Sequence changes in a nanobody designed against a HigA-family antidote protein

The target was a bacterial addiction module antidote protein of the HigA family.

Target sequence: MSLGGPRHGDEDPPHPGLSVRHDCLEPLRLAVTAAAGKLGVSRKQMSDIVNCRSGISPEMAIRLDKAFGGGADTWYRLQAAYDLAQAKKKAGRIKVKRIASAA

Starting nanobody, numbered sequentially along the chain: EVQLVESGGGLVQPGGSLTLSCAASGFSISESASAWYRQAPGKKRELVAGVLRDGDTIYMDSVKGRFTISRDNAKNSVYLQMNSLRAEDTAVYYCAAIYFSARPSFFPYWGQGTLVTVSS

Modelled complex:
């Protein structure tokens, strides 16, 4: 009966910092400070990621893979998917004229 | 098919020791974090110990100094050495693999559990 609207994660992926918090830290009861230490990053950097104020850089994707697994490519692609989805919400602000080619 | 099979549970006296084993198949435990959880009757499942992909370990305060988690990549297995057991350690113990799939997910794979009973 109801296969209506897009599911979360298909068209509007969550910020990947939520995956770091809920899939890596919480299952292992890691506080932000402890996770920062294990990942070799500052507490602020870790906090910014899990509170979705900063994205996952390629270096951070490698660190997450080394500590928790999942694949660095996968972590980084999650960030890219999120960034693109956010940009698409603002697509009307992006003004691009088609190249006037001799079609 | 991904499987985690716990073994080694049983009846033990307070102060005794027991080694739990978790054999993994269908994936390599070297590619993920692994953990032991436990659930006593009427209580929520709780973390006991974890081992990160890079080998670093995490212990719940109530088991620090008594329990040791370890991993043997060649045998594709995770172990929990439990020493100085107490009645409050009585529970079903579950092995879990965290981030088994290519995409990080909140849904870890679980084994069927192995019962540890510490009789007073």
């Amino acid at each position: 009966m109801s296969l209506g609207g897009p599911r979360h994660g298909d068209e509007d992926p969550p910020h990947p910092g939520l995956s770091v918090r809920h899939d890596c830290l919480e299952p292992l009861r890691l506080a932000v400070t402890a996770a920062a230490g294990k990942l070799g990053v500052s507490r602020k950097q870790m906090s910014d990621i899990v509170n979705c104020r900063s994205g996952i850089s390629p270096e951070m994707a490698i660190r997450l893979d080394k500590a928790f697994g999942g694949g660095a490519d996968t972590w980084y692609r999650l960030q890219a998917a999120y960034d693109l989805a956010q940009a698409k919400k603002k697509a009307g602000r992006i003004k691009v004229k088609r190249i006037a080619s001799a079609a | 098919e991904v499987q985690l099979v716990e073994s080694g549970g049983g009846l033990v006296q307070p102060g005794g020791s027991l080694t739990l084993s978790c054999a993994a198949s269908g994936f390599s435990i070297s590619e993920s974090a692994s953990a032991w959880y436990r659930q006593a009757p009427g209580k929520k499942r709780e973390l006991v110990a974890g081992v990160l992909r890079d080998g670093d370990t995490i212990y719940m305060d109530s088991v620090k100094g008594r329990f040791t988690i370890s991993r043997d990549n060649a045998k594709n297995s995770v172990y929990l050495q439990m020493n100085s057991l107490r009645a409050e350690d009585t529970a079903v113990y579950y092995c879990a693999a965290i981030y088994f799939s290519a995409r990080p997910s909140f849904f870890p794979y679980w084994g069927q559990g192995t019962l540890v009973t510490v009789s007073s």

All structures and effects were derived from computational assessment of the interface, and none was measured experimentally.

Round 1 tested R53N+Y99R+R103K. In CDR2, R53 formed a salt bridge with target D65 and lay along target D65 to F68, while Y99 and R103 in CDR3 only grazed target F68 and L78, respectively. The variant ranked lower than the starting design, which remained the parent sequence. N53 hydrogen-bonded to the target backbone but lacked the salt bridge, and neither R99 nor K103 made steady contact. Losing the charge pair may explain the result, although that change was not isolated.

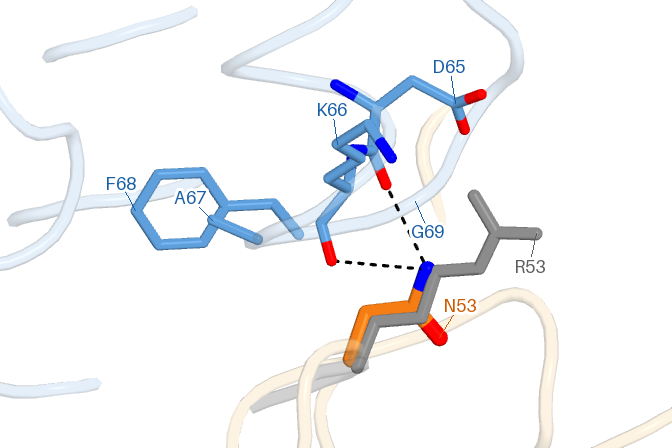
R53N beside target D65 to G69, with the old side chain in gray, the new one in orange and target residues in blue. In every panel, a dashed line is a polar contact in that particular model; the text goes by what most predictions agree on, which may be fewer bonds.

In round 2, R53S+S105G replaced the same arginine together with a CDR3 serine that brushed target D23. The pair was computed to be unfavorable and was dropped. S53 retained contact only with target A67, and the G105 backbone hydrogen-bonded to target D23. That bond apparently could not compensate for a short, neutral residue giving up the salt bridge to target D65.

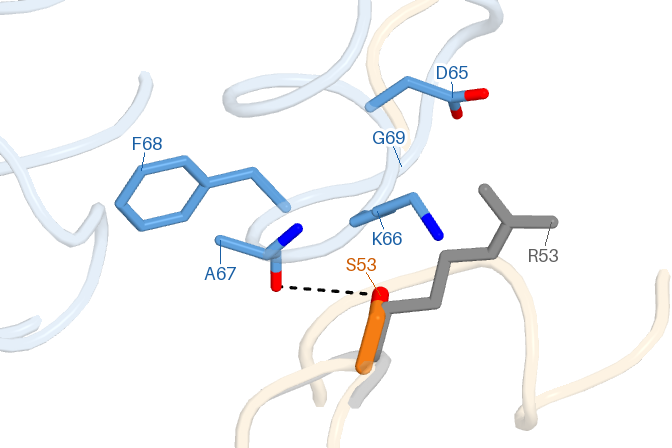
R53S with target residues D65 to G69.

Round 3 made the single change I98L at a CDR3 position resting against target L28. This design ranked higher and became the parent sequence. L98 touched the same residue, so the contacts alone did not explain the gain. Leucine branches farther from the backbone than isoleucine and may have fitted this hydrophobic spot more comfortably.

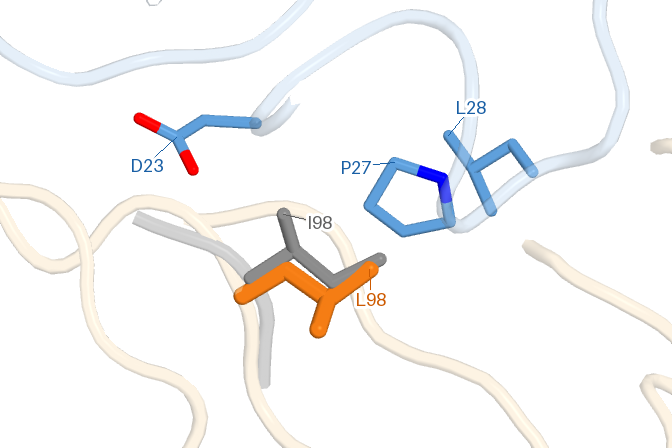
I98L near target D23, P27 and L28.

Round 4 introduced P104L in CDR3, where the proline lightly touched target T74. The ranking was essentially unchanged, and the parent sequence was kept. L104 only skimmed target L78, while binder Y99 lost contact with target D23 and C24. The leucine probably buried too little surface in this arrangement to offer an advantage.

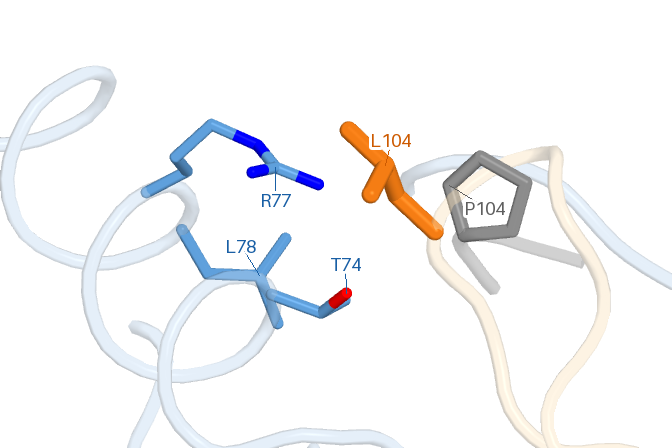
P104L near target T74, R77 and L78.

In round 5, I58T+L98I altered a CDR2 isoleucine lying against target L28 and L30 and reversed the earlier change beside target L28. The combination was computed to be strongly unfavorable and was discarded. The binder shifted, T58 kept only a marginal contact with target L28, and binder M60 and Y99 lost contacts, although F100 gained some. Round 3 suggests that the reversal carried part of the cost, and the smaller, more polar threonine may have added to it.

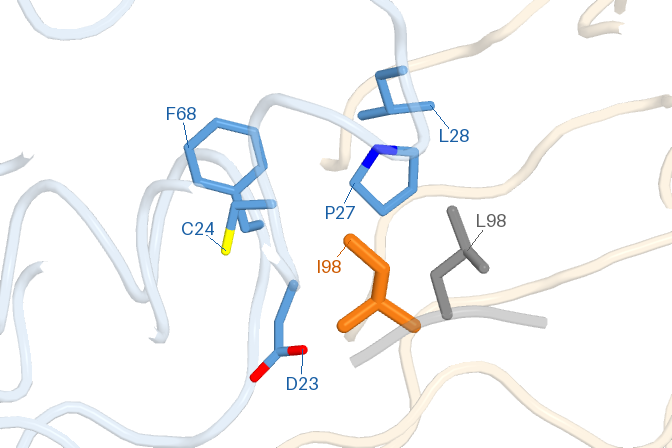
L98I with target D23, C24, P27, L28 and F68.

Round 6 combined R53K+D54N+P104L. In the parent sequence, R53 and D54 formed salt bridges with target D65 and K38, respectively, and P104 grazed target T74. The variant ranked higher, and all three changes were carried forward. In a shifted pose, K53 preserved its salt bridge, N54 made a main-chain hydrogen bond with target K66, and the backbone of binder T57 bonded to target K38. L104 now nestled against target T74, W75 and L78. Because P104L alone had been neutral, the CDR2 changes probably helped, either directly or by bringing the leucine onto this helix.

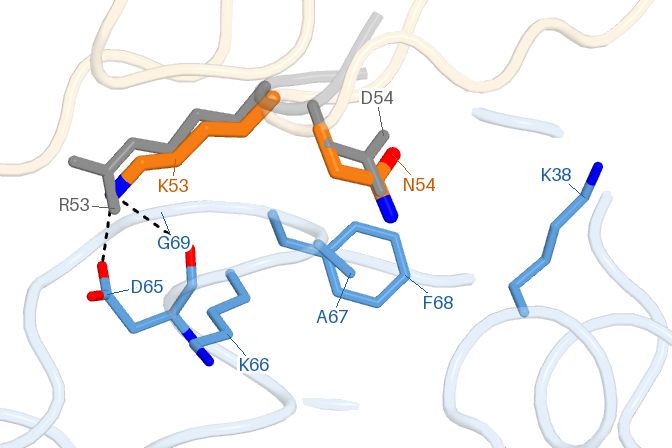
R53K+D54N with target K38 and D65 to G69.

Round 7 examined A33P+S105R. A33 in CDR1 made faint contact with target L28 and F68, whereas S105 had no consistent partner. The changes were computed to be favorable and entered the parent sequence. P33 sat against target F68 and binder F100 gained contact with target C24, while R105 remained unengaged. Proline may have supplied a compact nonpolar surface and stiffened the loop, but a contribution from the arginine could not be excluded.

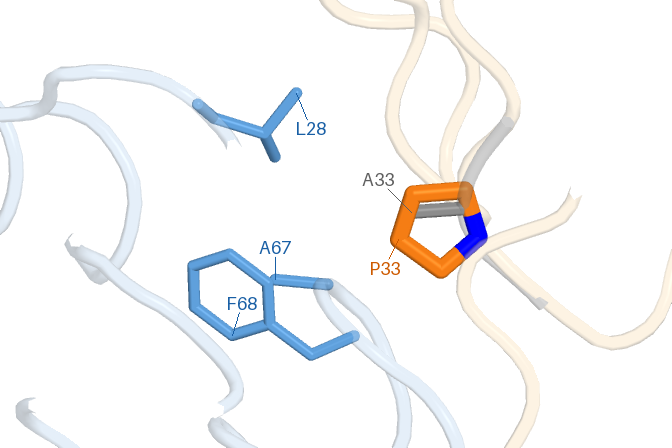
A33P beside target L28, A67 and F68.

In round 8, the changes were L52Y+D56F+R105E. In CDR2, L52 touched target K38, A67 and F68, and D56 formed a salt bridge with target K38; R105 had no stable contact. The variant ranked far lower and was set aside. It could not be placed reliably on the target, so no new contacts could be assigned. Crowding by two aromatic rings, loss of the salt bridge and the charge reversal were all possible causes.

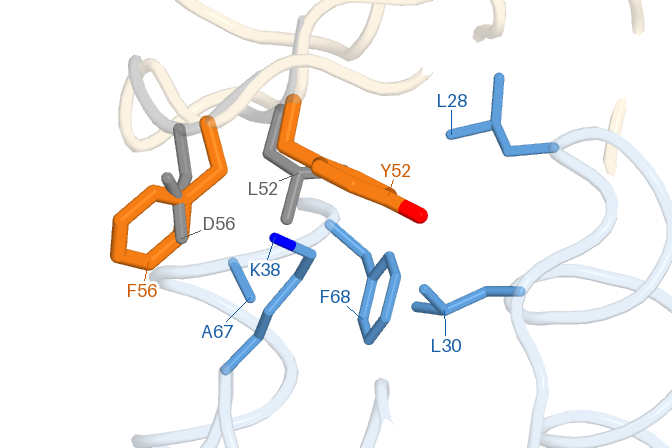
L52Y+D56F with target L28, L30, K38, A67 and F68.

Round 9 applied K53Y+L104F to the lysine paired with target D65 and the leucine contacting target G70, T74, W75 and L78. The result was computed to be markedly unfavorable, leaving the parent sequence in place. Y53 spread along target D65 to G69 without a salt bridge, and F104 made no lasting contact. The binder also moved, and its D56 lost the salt bridge to target K38. Broader contact by the tyrosine seemed a poor substitute for these charge pairs.

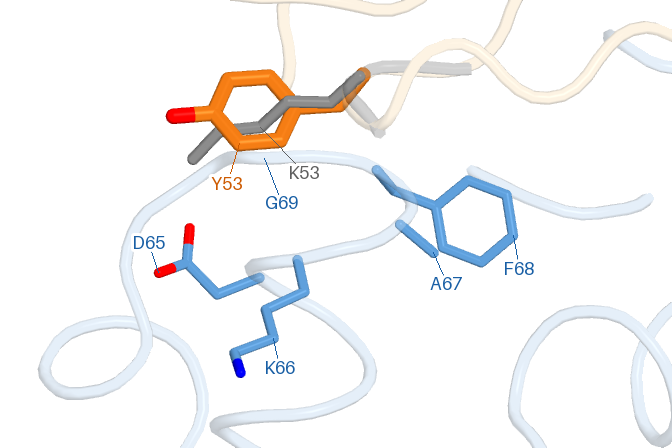
K53Y alongside target D65 to G69.

Round 10 tested L52M+N54W in CDR2. L52 lay against target K38, A67 and F68, and N54 shared a backbone hydrogen bond with target K66. This variant ranked much lower and was not retained. M52 kept the same partners, and W54 preserved the bond while adding contact with target K66. The contacts therefore did not account for the drop, though a more flexible methionine or a largely exposed tryptophan might have been costly.

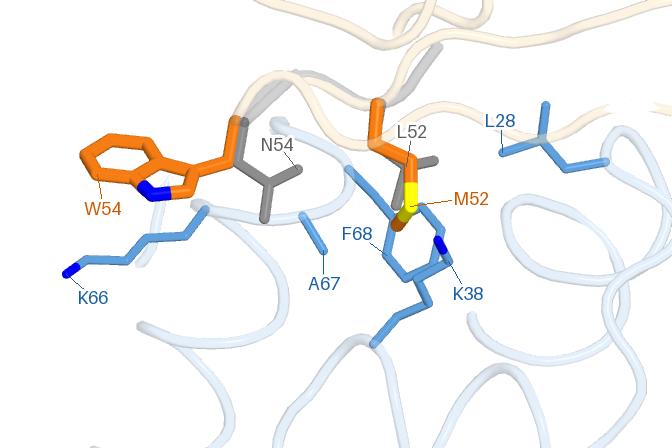
L52M+N54W with target L28, K38 and K66 to F68.

In round 11, I58N+F100L replaced the isoleucine over target L28 and L30 and a CDR3 phenylalanine touching target D23, C24, F68, G70 and W75. The pair was computed to be neutral and was not adopted. N58 hydrogen-bonded to the backbone of target L28 and still met target L30, whereas L100 no longer reached target F68 or W75. The backbones of binder L104 and F106 gained bonds to target S19 and D23, respectively. New polar interactions may have balanced the lost hydrophobic contact.

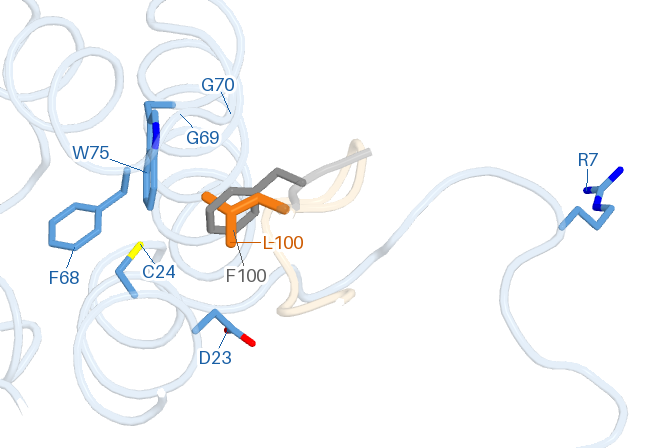
F100L among target R7, D23, C24, F68 to G70 and W75.

Round 12 introduced G50L+L104F. G50 in CDR2 scarcely reached target L28, while L104 covered target G70, T74, W75 and L78. The design ranked far below the parent sequence, which was kept. L50 met target L28 and L30, but F104 retained only target T74 and L78. The pose shifted, framework L47 left target L28 and R29, and binder D56 lost its salt bridge. Added bulk at either position may have pushed the binder out of register.

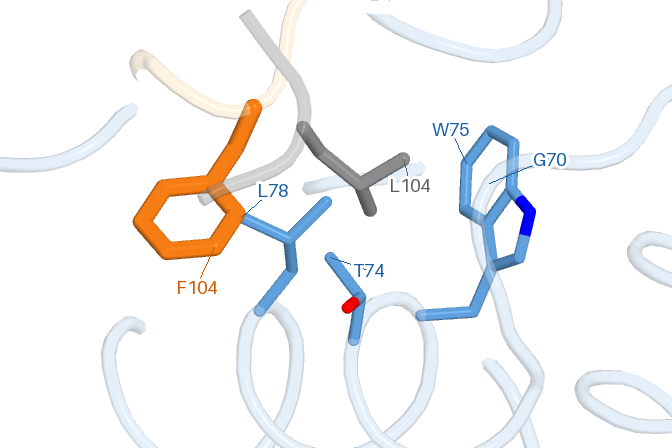
L104F with target G70, T74, W75 and L78.

Round 13 paired L52H+R105E, changing the leucine against target K38, A67 and F68 and an arginine with no steady partner. The combination was computed to be highly unfavorable and was rejected. No dependable binding geometry emerged. A polar ring may have suited the surface at target A67 and F68 poorly. However, round 8 had also combined a change at position 52 with R105E, so the two effects could not be separated.

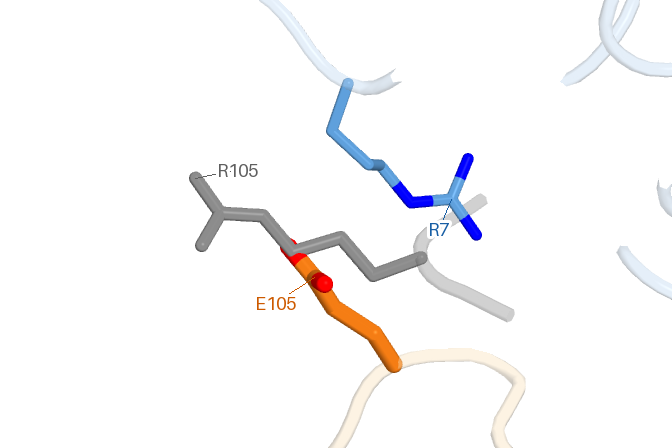
R105E near target R7, with the variant superimposed on the pose of the parent sequence.

In round 14, K53M+T57L replaced the lysine bridging to target D65 and a CDR2 threonine whose backbone bonded to target K38. The variant ranked lower and was not carried forward. L57 maintained the backbone bond, while M53 contacted target F68 and G69 and kept its main-chain bond to target A67. The salt bridges from binder positions 53 and 56 both disappeared. Since methionine resembles lysine in length, the missing charge was a likely cause.

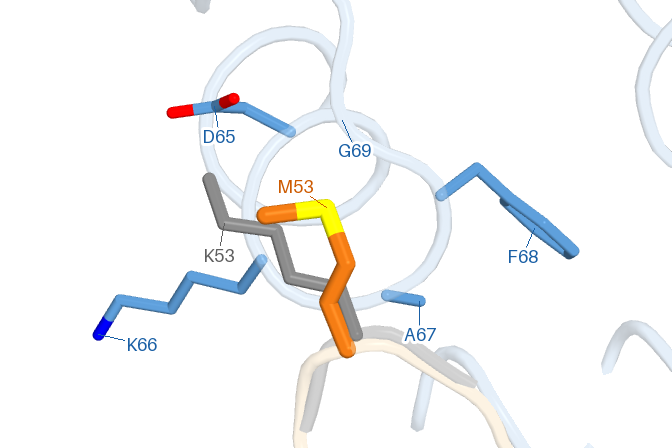
K53M next to target D65 to G69.

Round 15 examined S32I+L104D. S32 in CDR1 brushed target F68, and L104 rested on target G70, T74, W75 and L78. The design ranked about level with the parent sequence, which was retained. I32 remained peripheral, D104 had no steady contact, and binder F100 lost touch with target C24. The contacts did not explain this tolerance, which suggested that L104 mattered less than its position implied, unless I32 compensated.

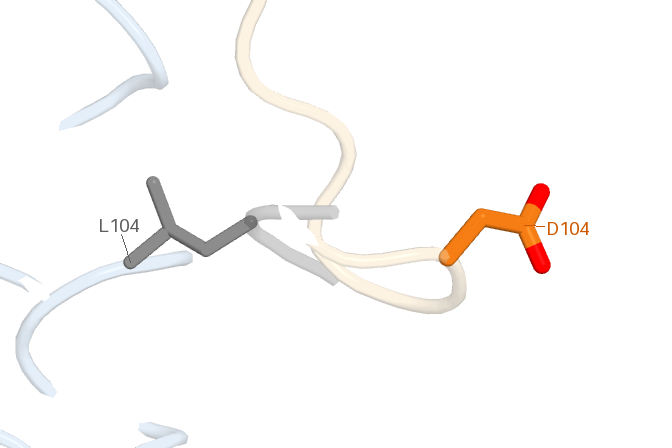
L104D, with the parent binder superimposed on the new pose and no target residue near enough to be drawn.

Round 16 tested P33W+T57S+I58Y. P33 lay against target F68, the T57 backbone bonded to target K38, and I58 covered target L28 and L30. These changes were computed to be strongly unfavorable and were dropped. W33 reached target D23, P27, L28 and F68, and Y58 added a hydrogen bond to the backbone of target L28. However, the binder moved, S57 disengaged, and binder L52, D56 and F100 each lost a contact. The large rings probably gained their contacts at the expense of the surrounding fit.

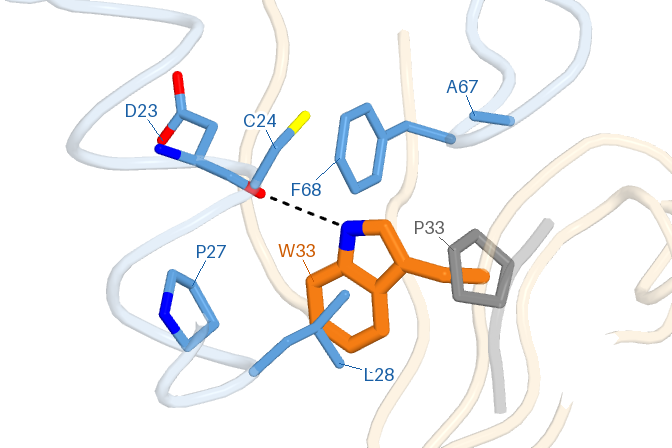
P33W with target D23, C24, P27, L28, A67 and F68.

The best design overall came from round 7 and carried A33P+R53K+D54N+I98L+P104L+S105R. It ranked far higher than the starting nanobody, and its interface was predicted with confidence.

Final sequence: EVQLVESGGGLVQPGGSLTLSCAASGFSISESPSAWYRQAPGKKRELVAGVLKNGDTIYMDSVKGRFTISRDNAKNSVYLQMNSLRAEDTAVYYCAALYFSARLRFFPYWGQGTLVTVSS

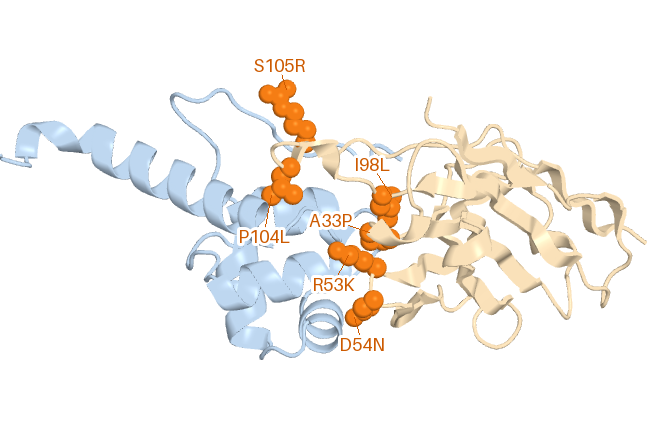
The final complex, with the target in pale blue, the binder in pale orange and side chains that differ from the start as orange spheres.

Taken together, the predictions favored a binder with a positive side chain at position 53 for target D65, an aspartate at 56 for target K38, and CDR2 backbone hydrogen bonds to target K38, K66 and A67. Around these, they favored nonpolar residues of modest size: P33 and L52 against target F68, and L47, I58 and L98 around target L28. Only the benefit of leucine over isoleucine at 98 was isolated by a single change. Binder F100 and L104 extended the interface to target W75, but these positions and 58 accepted some substitutions in combination. The predictions disfavored variants that removed the charge at 53, replaced L52 (with R105E or N54W), or added bulk at 33, 50, 54 or 58, as well as those with phenylalanine at 104, even when the larger residues made new contacts.